The target is a bacterial four-helix bundle protein, and the binder is an antibody Fv.

Target sequence: MFQFENLIVWQKSIDYADRIYDLTDRFPRDEKFGLTAQLRRAAVSISSNIAEGDGRTSKTDHARFIEIAYGSLMETISQVTLAARRQWLSDDELAKLRHAAEEIARMLSGLRRSILAPSNKQ

Starting Fv: VH: DVQLKQSGPGLVQPSQSLSITCTVSGFSLTSSDIHWVRQSPGKGLEWLGVIWYDGSTFYNAAFISRLTISKDNSKSQVFFKMNSLQANDTGIYYCGRQENWQGLDYWGQGTSVTVSS VL: DIQMTQTTSSLSASLGDRVTISCRASQDIIDLLNWYQQKPDGTVKLLIYYTDDLESGVPSRFSGSGSGTDYSLTISNLEQEDIATYFCQQALLISTTFGGGTKLEIK

Predicted structure:
């Protein structure tokens, strides 16, 4: 069992991506290589960058991957907002995704801050 | 209304297995995660493991060799089984719901378990 | 593992008092700290998640604060129904841990 698997933010990012896969199954077939593919790629990137950052020994590198995960999370919000305007997602589905993303964003920001904090013995 | 109701025997002999069923209502096991926590005399609350909405599990490392959590989504039931109980496993065992990535918002009533010496 | 410490195991206060319960983590838990109330009958209830977010249906006299390794639960205007044991929990790791609890009694 790898250390990143015990992080709640990693597990929640997997759940977020899994939900996006479920919701995008109902997107128009014409979007298979369009918004569906882009949204799924961005969603997977969140958890992937959390895991990759945890594999880095440098705190600066670790924090940079957390920033990339945060950026990918923001990308998914932009994309699901478009999908909702197209009525491919209901208002309730969008609200649940946004709530989940807000929680993940808080955790990623806290994690980055903690990684970059001066090393103090506790 | 959201409820978690626990059943199962409370008296267990040493080296025996403990089985508890947590039956849920007011929500679906396919959209929530169920955690197990025990409270032993003098130790307070101790997390044992979780079964995720998709049926995968994550266990406390101290219990992984003797703990199994499973569920039946269609019956709204979560099953807790712990083998090889000893006296220090005496306590109150709880199931708890996690939804919306928050704490355990609803708890079962608890199952008092006594492991006789 | 992340150890959660509540150094005060028992606390007595009068009705109407303001009570603060402390909790310390062995490492930075990035505000991922929950508070639970366990009534004498064993009933457990989530009060606060993410340090200071009040769970639905919890009275506004409960509040949380803290950051890093040091966290607090405050009960303003103590009422009879607040007789309980209060536990903190770190939620940074899936392998979550609880504080030892603080039992609150009314004088």
């Amino acid at each position: 069992m790898f250390q990143f698997e015990n992080l709640i933010v990693w597990q929640k990012s997997i759940d977020y991506a899994d939900r996006i896969y479920d919701l995008t199954d109902r997107f128009p077939r014409d979007e298979k290589f369009g918004l569906t593919a882009q949204l799924r790629r961005a969603a997977v990137s969140i958890s992937s960058n959390i895991a990759e950052g945890d594999g880095r020994t440098s705190k600066t590198d670790h924090a940079r991957f957390i920033e990339i995960a945060y950026g990918s999370l923001m990308e998914t919000i932009s994309q699901v907002t478009l999908a909702a305007r197209r009525q491919w997602l209901s208002d309730d589905e969008l609200a649940k995704l946004r709530h989940a993303a807000e929680e993940i964003a808080r955790m990623l920001s806290g994690l980055r801050r903690s990684i970059l904090a001066p090393s103090n013995k506790q | 209304d959201v409820q978690l109701k626990q059943s199962g025997p409370g008296l267990v002999q040493p080296s025996q297995s403990l089985s508890i069923t947590c039956t849920v209502s007011g929500f679906s096991l396919t959209s929530s995660d169920i955690h197990w926590v025990r409270q032993s005399p003098g130790k307070g609350l101790e997390w044992l493991g979780v079964i995720w909405y998709d049926g995968s599990t994550f266990y406390n490392a101290a219990f992984i060799s003797r703990l199994t959590i499973s569920k039946d989504n269609s019956k709204s039931q979560v099953f807790f089984k712990m083998n090889s109980l000893q006296a220090n496993d005496t306590g109150i065992y709880y199931c708890g719901r996690q939804e919306n990535w928050q704490g355990l918002d609803y708890w079962g009533q608890g199952t008092s378990v006594t492991v006789s010496s | 593992d992340i150890q959660m410490t509540q150094t005060t195991s028992s606390l007595s206060a009068s009705l109407g008092d303001r009570v603060t319960i402390s909790c310390r983590a062995s490492q930075d838990i990035i505000d991922l700290l929950n508070w639970y109330q366990q009534k004498p009958d064993g009933t457990v209830k989530l009060l606060i998640y993410y340090t200071d977010d009040l769970e639905s249906g919890v009275p506004s006299r409960f509040s949380g604060s803290g950051s890093g390794t040091d966290y607090s639960l405050t009960i303003s205007n103590l009422e009879q129904e607040d007789i309980a044991t209060y536990f903190c929990q770190q939620a940074l790791l899936i392998s979550t841990t609880f504080g030892g609890g603080t039992k609150l009694e009314i004088k």

The site combines an N-terminal stretch, around N6 to D15, with the C-terminal helix from H99 to S114. The prefixes H: and L: mark the binder's heavy and light chains, each numbered sequentially; unprefixed residues are the target's. All structures and outcomes here are computed, not measured. Each variant is compared with the baseline, the best design so far.

## Variant 1: CDR-L3

The L:I94->V + L:S95->T variant is predicted to bind about as well as the baseline. Both positions keep their hydrogen bonds to N6. Valine gives up contact with I8, while threonine's extra methyl group rests against N6. Neither mutation is kept.

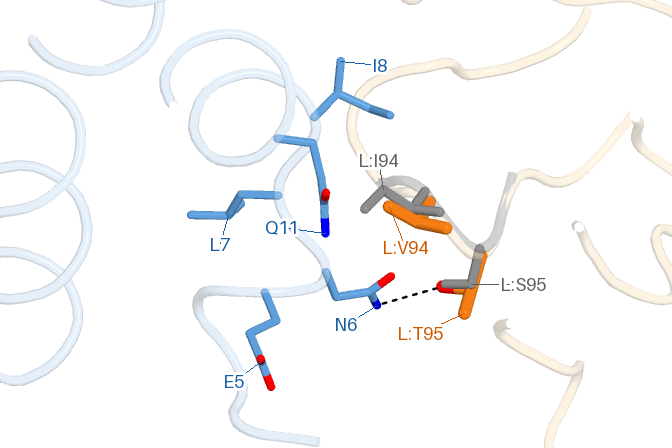
L:I94->V + L:S95->T near N6, I8 and Q11, with old side chains gray, new ones orange and target residues blue. Only one of the repeated predictions is pictured each time, with dashes for its possible hydrogen bonds; only those that persist from model to model count as bonds in the text.

## Variant 2: CDR-H3 and CDR-L3

H:N100->D + L:S95->T is expected to leave binding essentially unchanged. H:N100 only grazes H99, and aspartate only grazes K12 and E103, so its charge finds no firm partner. Threonine again adds contact with N6. The baseline stands.

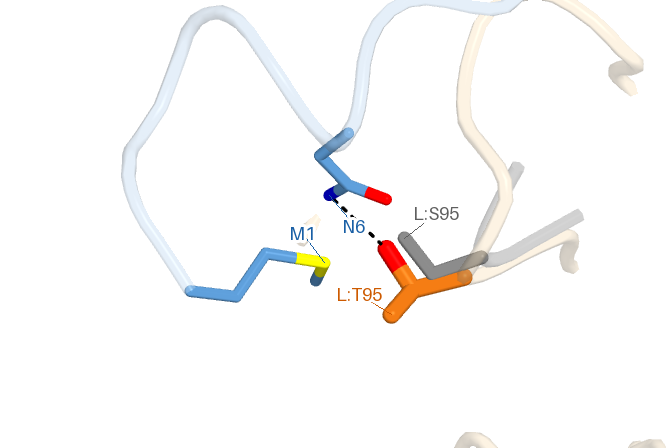
L:S95->T beside M1 and N6.

## Variant 3: CDR-H2 and CDR-L1

The predicted effect of H:Y53->M + L:D28->E on binding is strongly detrimental. H:Y53 lies against D15 and hydrogen-bonds to D18, whereas methionine makes no lasting contact. The longer glutamate touches S114 but loses aspartate's hydrogen bond to it. Either loss could matter, and both mutations are dropped.

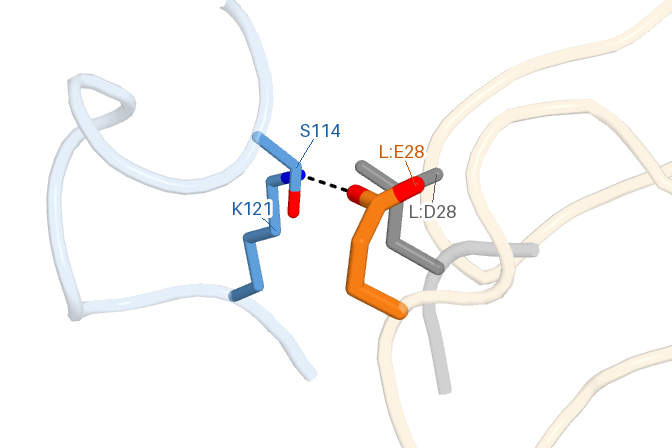
L:D28->E with S114 and K121.

## Variant 4: CDR-L1

For L:I30->W, the binding prediction is a large loss. Isoleucine sits against G110 and L111, where glycine's lack of a side chain allows a close approach to the helix. Tryptophan is plausibly too bulky, though the variant cannot be placed reliably enough to tell. Isoleucine stays.

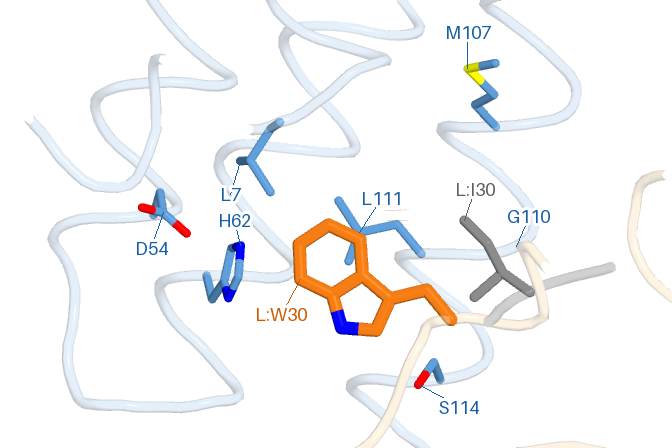
L:I30->W near M107, G110 and L111.

## Variant 5: CDR-H2 and CDR-L1

The H:F58->K + L:D28->M variant is predicted to bind far worse. It removes the ring covering M1 and N6 and the carboxylate bonded to S114. With no trustworthy model of the complex, the new contacts are unknown. The pair is discarded.

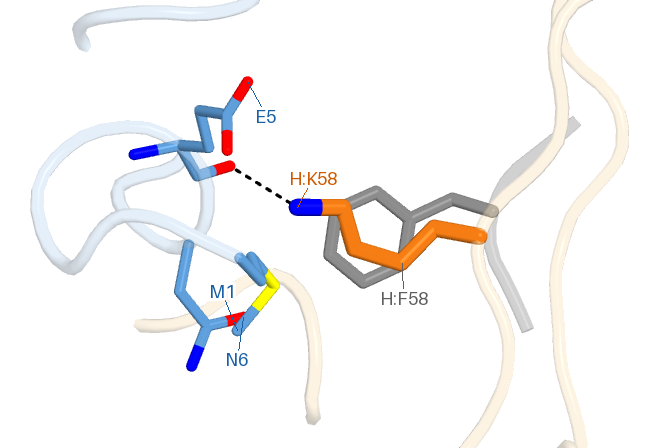
H:F58->K near M1, E5 and N6.

## Variant 6: CDR-L1 and CDR-L2

L:D28->R + L:Y50->M is expected to weaken binding greatly. Arginine trades the S114 hydrogen bond for one to the P118 backbone. Methionine still leans on R106 but loses tyrosine's hydrogen bonds to the backbone of R106 and M107. Both changes may loosen the grip on this helix, and neither is kept.

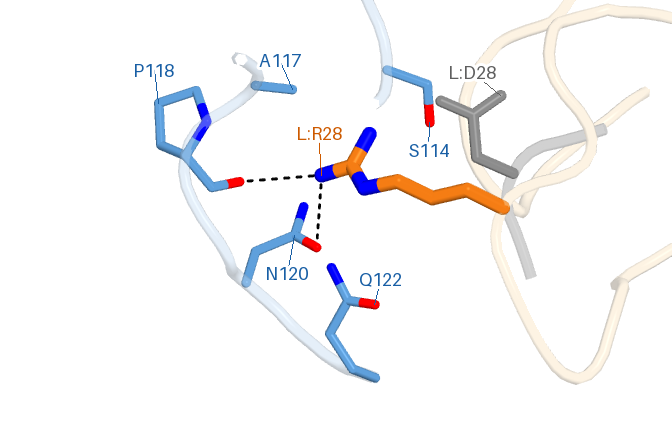
L:D28->R among S114, P118 and Q122.

## Variant 7: CDR-H2 and CDR-L3

The modelled effect of H:F58->A + L:I94->F on binding is very unfavorable. Alanine is too short to hold M1 and N6. The new phenylalanine reaches M1, but gives up I8 and some hydrogen bonding to N6. Moving the ring across chains apparently does not compensate, so the baseline remains.

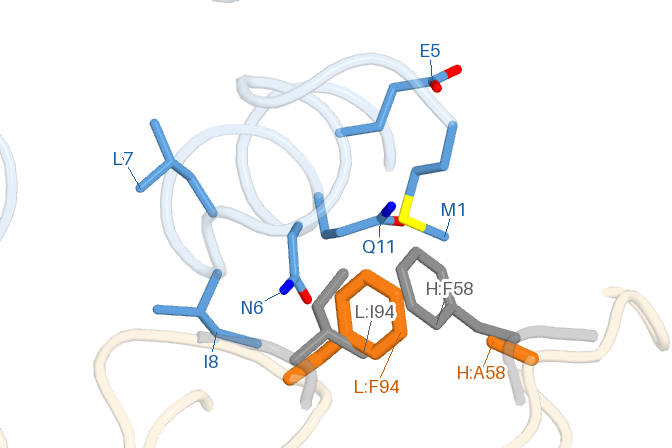
H:F58->A + L:I94->F around M1, N6, I8 and Q11.

## Variant 8: CDR-H2 and CDR-L3

For H:W52->L + L:S95->T, the binding prediction is a gain. Leucine only brushes Q11, which tryptophan lay against, and threonine adds its N6 contact. H:W101 picks up I8 and Q11, while H:Y53 shifts its hydrogen bond from D18 to D15.

The earlier threonine pairings were neutral, which hints at a role for leucine, but neither mutation is tested alone. Both enter the baseline.

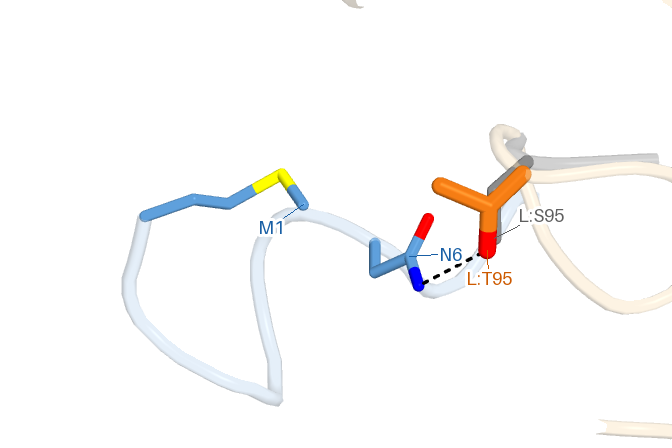
L:S95->T next to M1 and N6.

## Variant 9: CDR-L3

The L:I94->V variant is predicted to bind better. Valine keeps the same hydrogen bonds to N6 and the same contacts with N6, I8 and Q11, so these do not explain the gain. Variant 1 held the same valine and threonine alongside H:W52 without benefit, suggesting that context matters. Valine is carried forward.

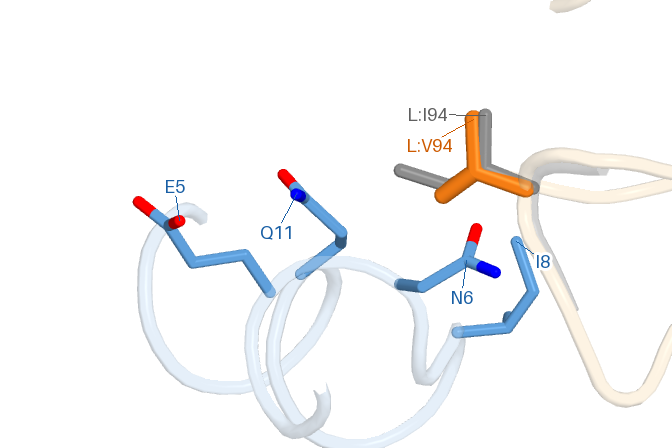
L:I94->V with N6, I8 and Q11.

## Variant 10: CDR-L1 and CDR-L3

L:L32->A + L:V94->I is expected to weaken binding sharply. Alanine loses leucine's hydrophobic contact with M107. Restoring isoleucine undoes the previous gain and here loses I8, so alanine cannot take all the blame. Neither is kept.

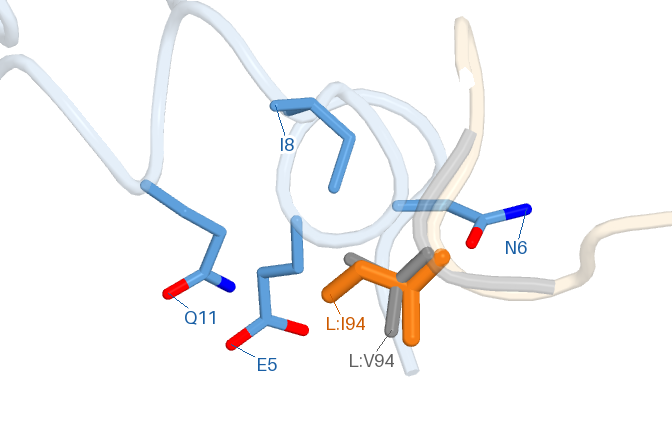
L:V94->I with N6, I8 and Q11.

## Variant 11: CDR-L3

The predicted effect of L:L92->P on binding is severely detrimental. The backbone of L:L92 hydrogen-bonds to that of I8. Proline lacks an amide hydrogen and restricts loop shape, either of which could disrupt this pairing, although the variant's binding position is uncertain. Leucine stays.

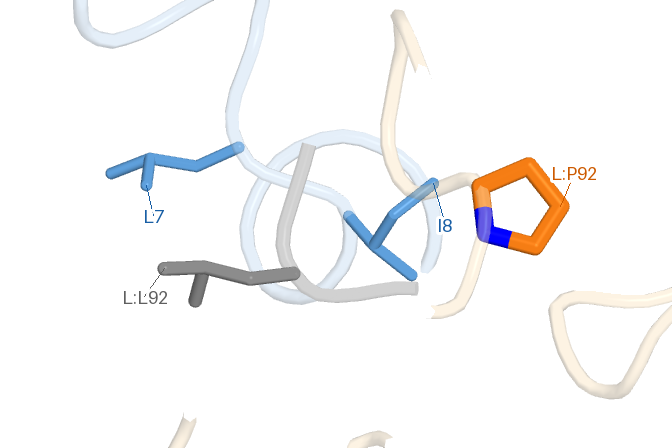
L:L92->P, overlaid on the earlier design's pose, beside L7 and I8.

## Variant 12: CDR-L1 and CDR-L3

For L:L32->R + L:L92->Y, the binding prediction is a loss. Arginine still touches M107, and tyrosine keeps the I8 backbone bond while reaching L7. Nearby, however, L:Y50 loses E103 and M107, and L:D53 loses its salt bridge to R106. The new bulk or charge may unsettle CDR-L2. The baseline stands.

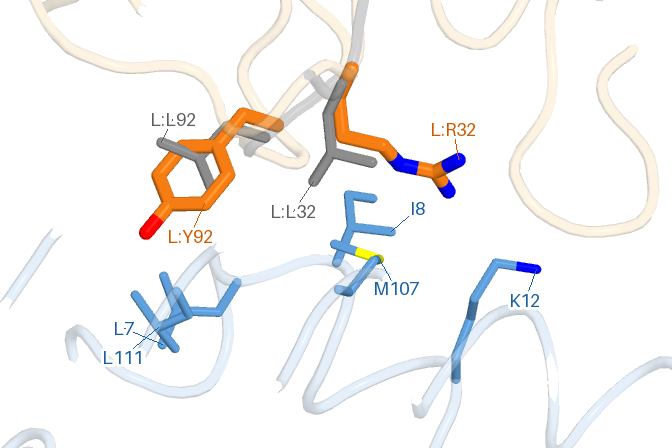
L:L32->R + L:L92->Y near L7, I8 and M107.

## Variant 13: CDR-H2

The H:S56->N variant is predicted to bind much like the baseline. Neither serine nor asparagine makes sustained contact with the target, which fits the neutral result. Serine stays.

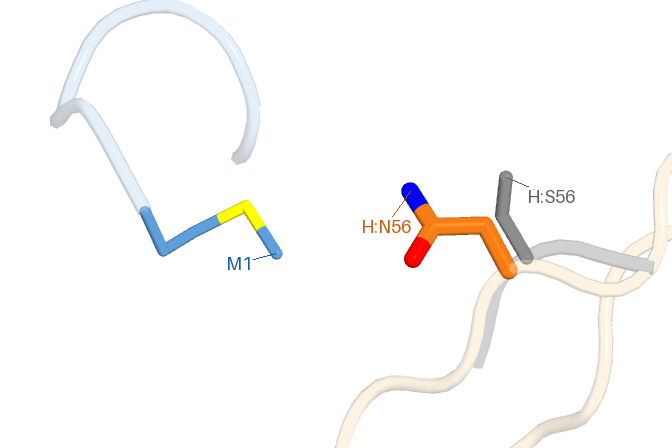
H:S56->N with M1.

## Variant 14: CDR-L1 and CDR-L2

L:I30->R + L:Y50->S is expected to weaken binding considerably. It puts a long, charged side chain where isoleucine meets G110 and L111, and removes the ring lying on E103 and M107. Both could spoil close packing, but no dependable arrangement emerges to show it. Both are dropped.

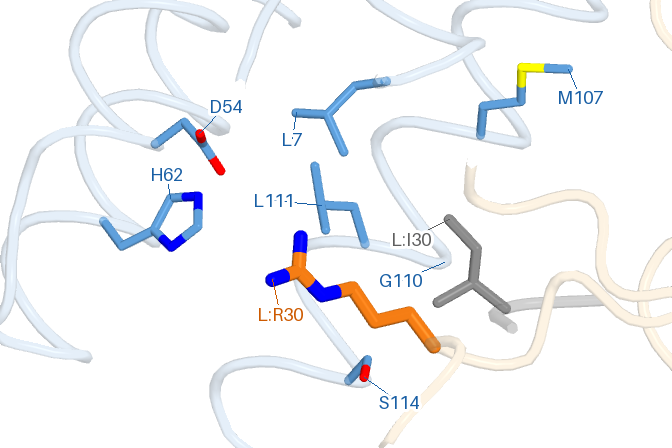
L:I30->R near M107, G110 and L111.

## Variant 15: CDR-H2 and CDR-H3

The modelled effect of H:Y53->H + H:Q102->R on binding is favorable. Histidine keeps the hydrogen bond to D15 with less packing. Glutamine's hydrogen bond to E103 becomes a salt bridge, and arginine also hydrogen-bonds to H99. Charge pairing is a plausible explanation, though the mutations are not separated. Both join the baseline.

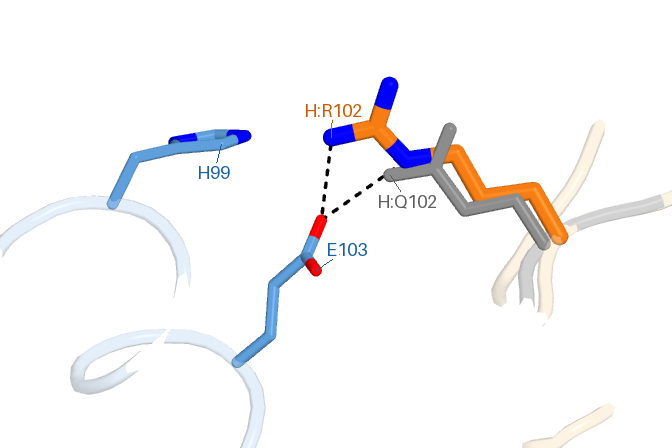
H:Q102->R with H99 and E103.

## Variant 16: CDR-H2 and CDR-L2

For H:S56->N + L:D53->E, the binding prediction is no real change. Asparagine again stays clear of the target. Glutamate preserves aspartate's salt bridge to R106, suggesting that either length serves. Neither is adopted.

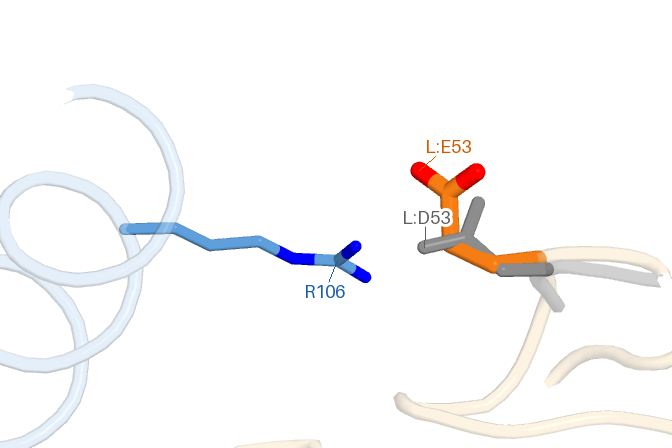
L:D53->E with R106.

## What the target wants

The best design is variant 15, which carries H:W52->L + H:Y53->H + H:Q102->R + L:I94->V + L:S95->T. It is predicted to bind far better than the start, with a confidently modelled interface.

Final Fv: VH: DVQLKQSGPGLVQPSQSLSITCTVSGFSLTSSDIHWVRQSPGKGLEWLGVILHDGSTFYNAAFISRLTISKDNSKSQVFFKMNSLQANDTGIYYCGRQENWRGLDYWGQGTSVTVSS VL: DIQMTQTTSSLSASLGDRVTISCRASQDIIDLLNWYQQKPDGTVKLLIYYTDDLESGVPSRFSGSGSGTDYSLTISNLEQEDIATYFCQQALLVTTTFGGGTKLEIK

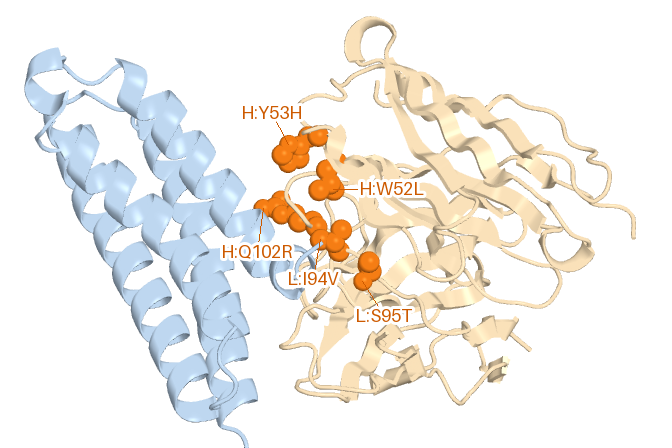
The final complex, with the target pale blue, the binder pale orange and side chains that differ from the start as orange spheres.

At the N-terminal stretch, the predictions favor a CDR-L3 whose backbone pairs with N6 and I8, with compact valine at L:94 and threonine at L:95. Around it, the favored design keeps H:F58 over M1 and H:W101 across I8, Q11 and K12, with leucine at H:52 and a hydrogen-bonding partner for D15 at H:53.

Along the C-terminal helix, they favor medium-sized hydrophobic residues at L:30 and L:32 against G110, L111 and M107, tyrosine at L:50, and aspartate at L:28 for S114. Complementary charges complete the site: arginine at H:102 for E103, and acidic residues at L:52 and L:53 for R106.

The clearest things to avoid are tryptophan at L:30 and proline at L:92. The predictions also disfavor replacing L:D28, L:L32, L:Y50 or H:F58, though that evidence comes only from paired mutations.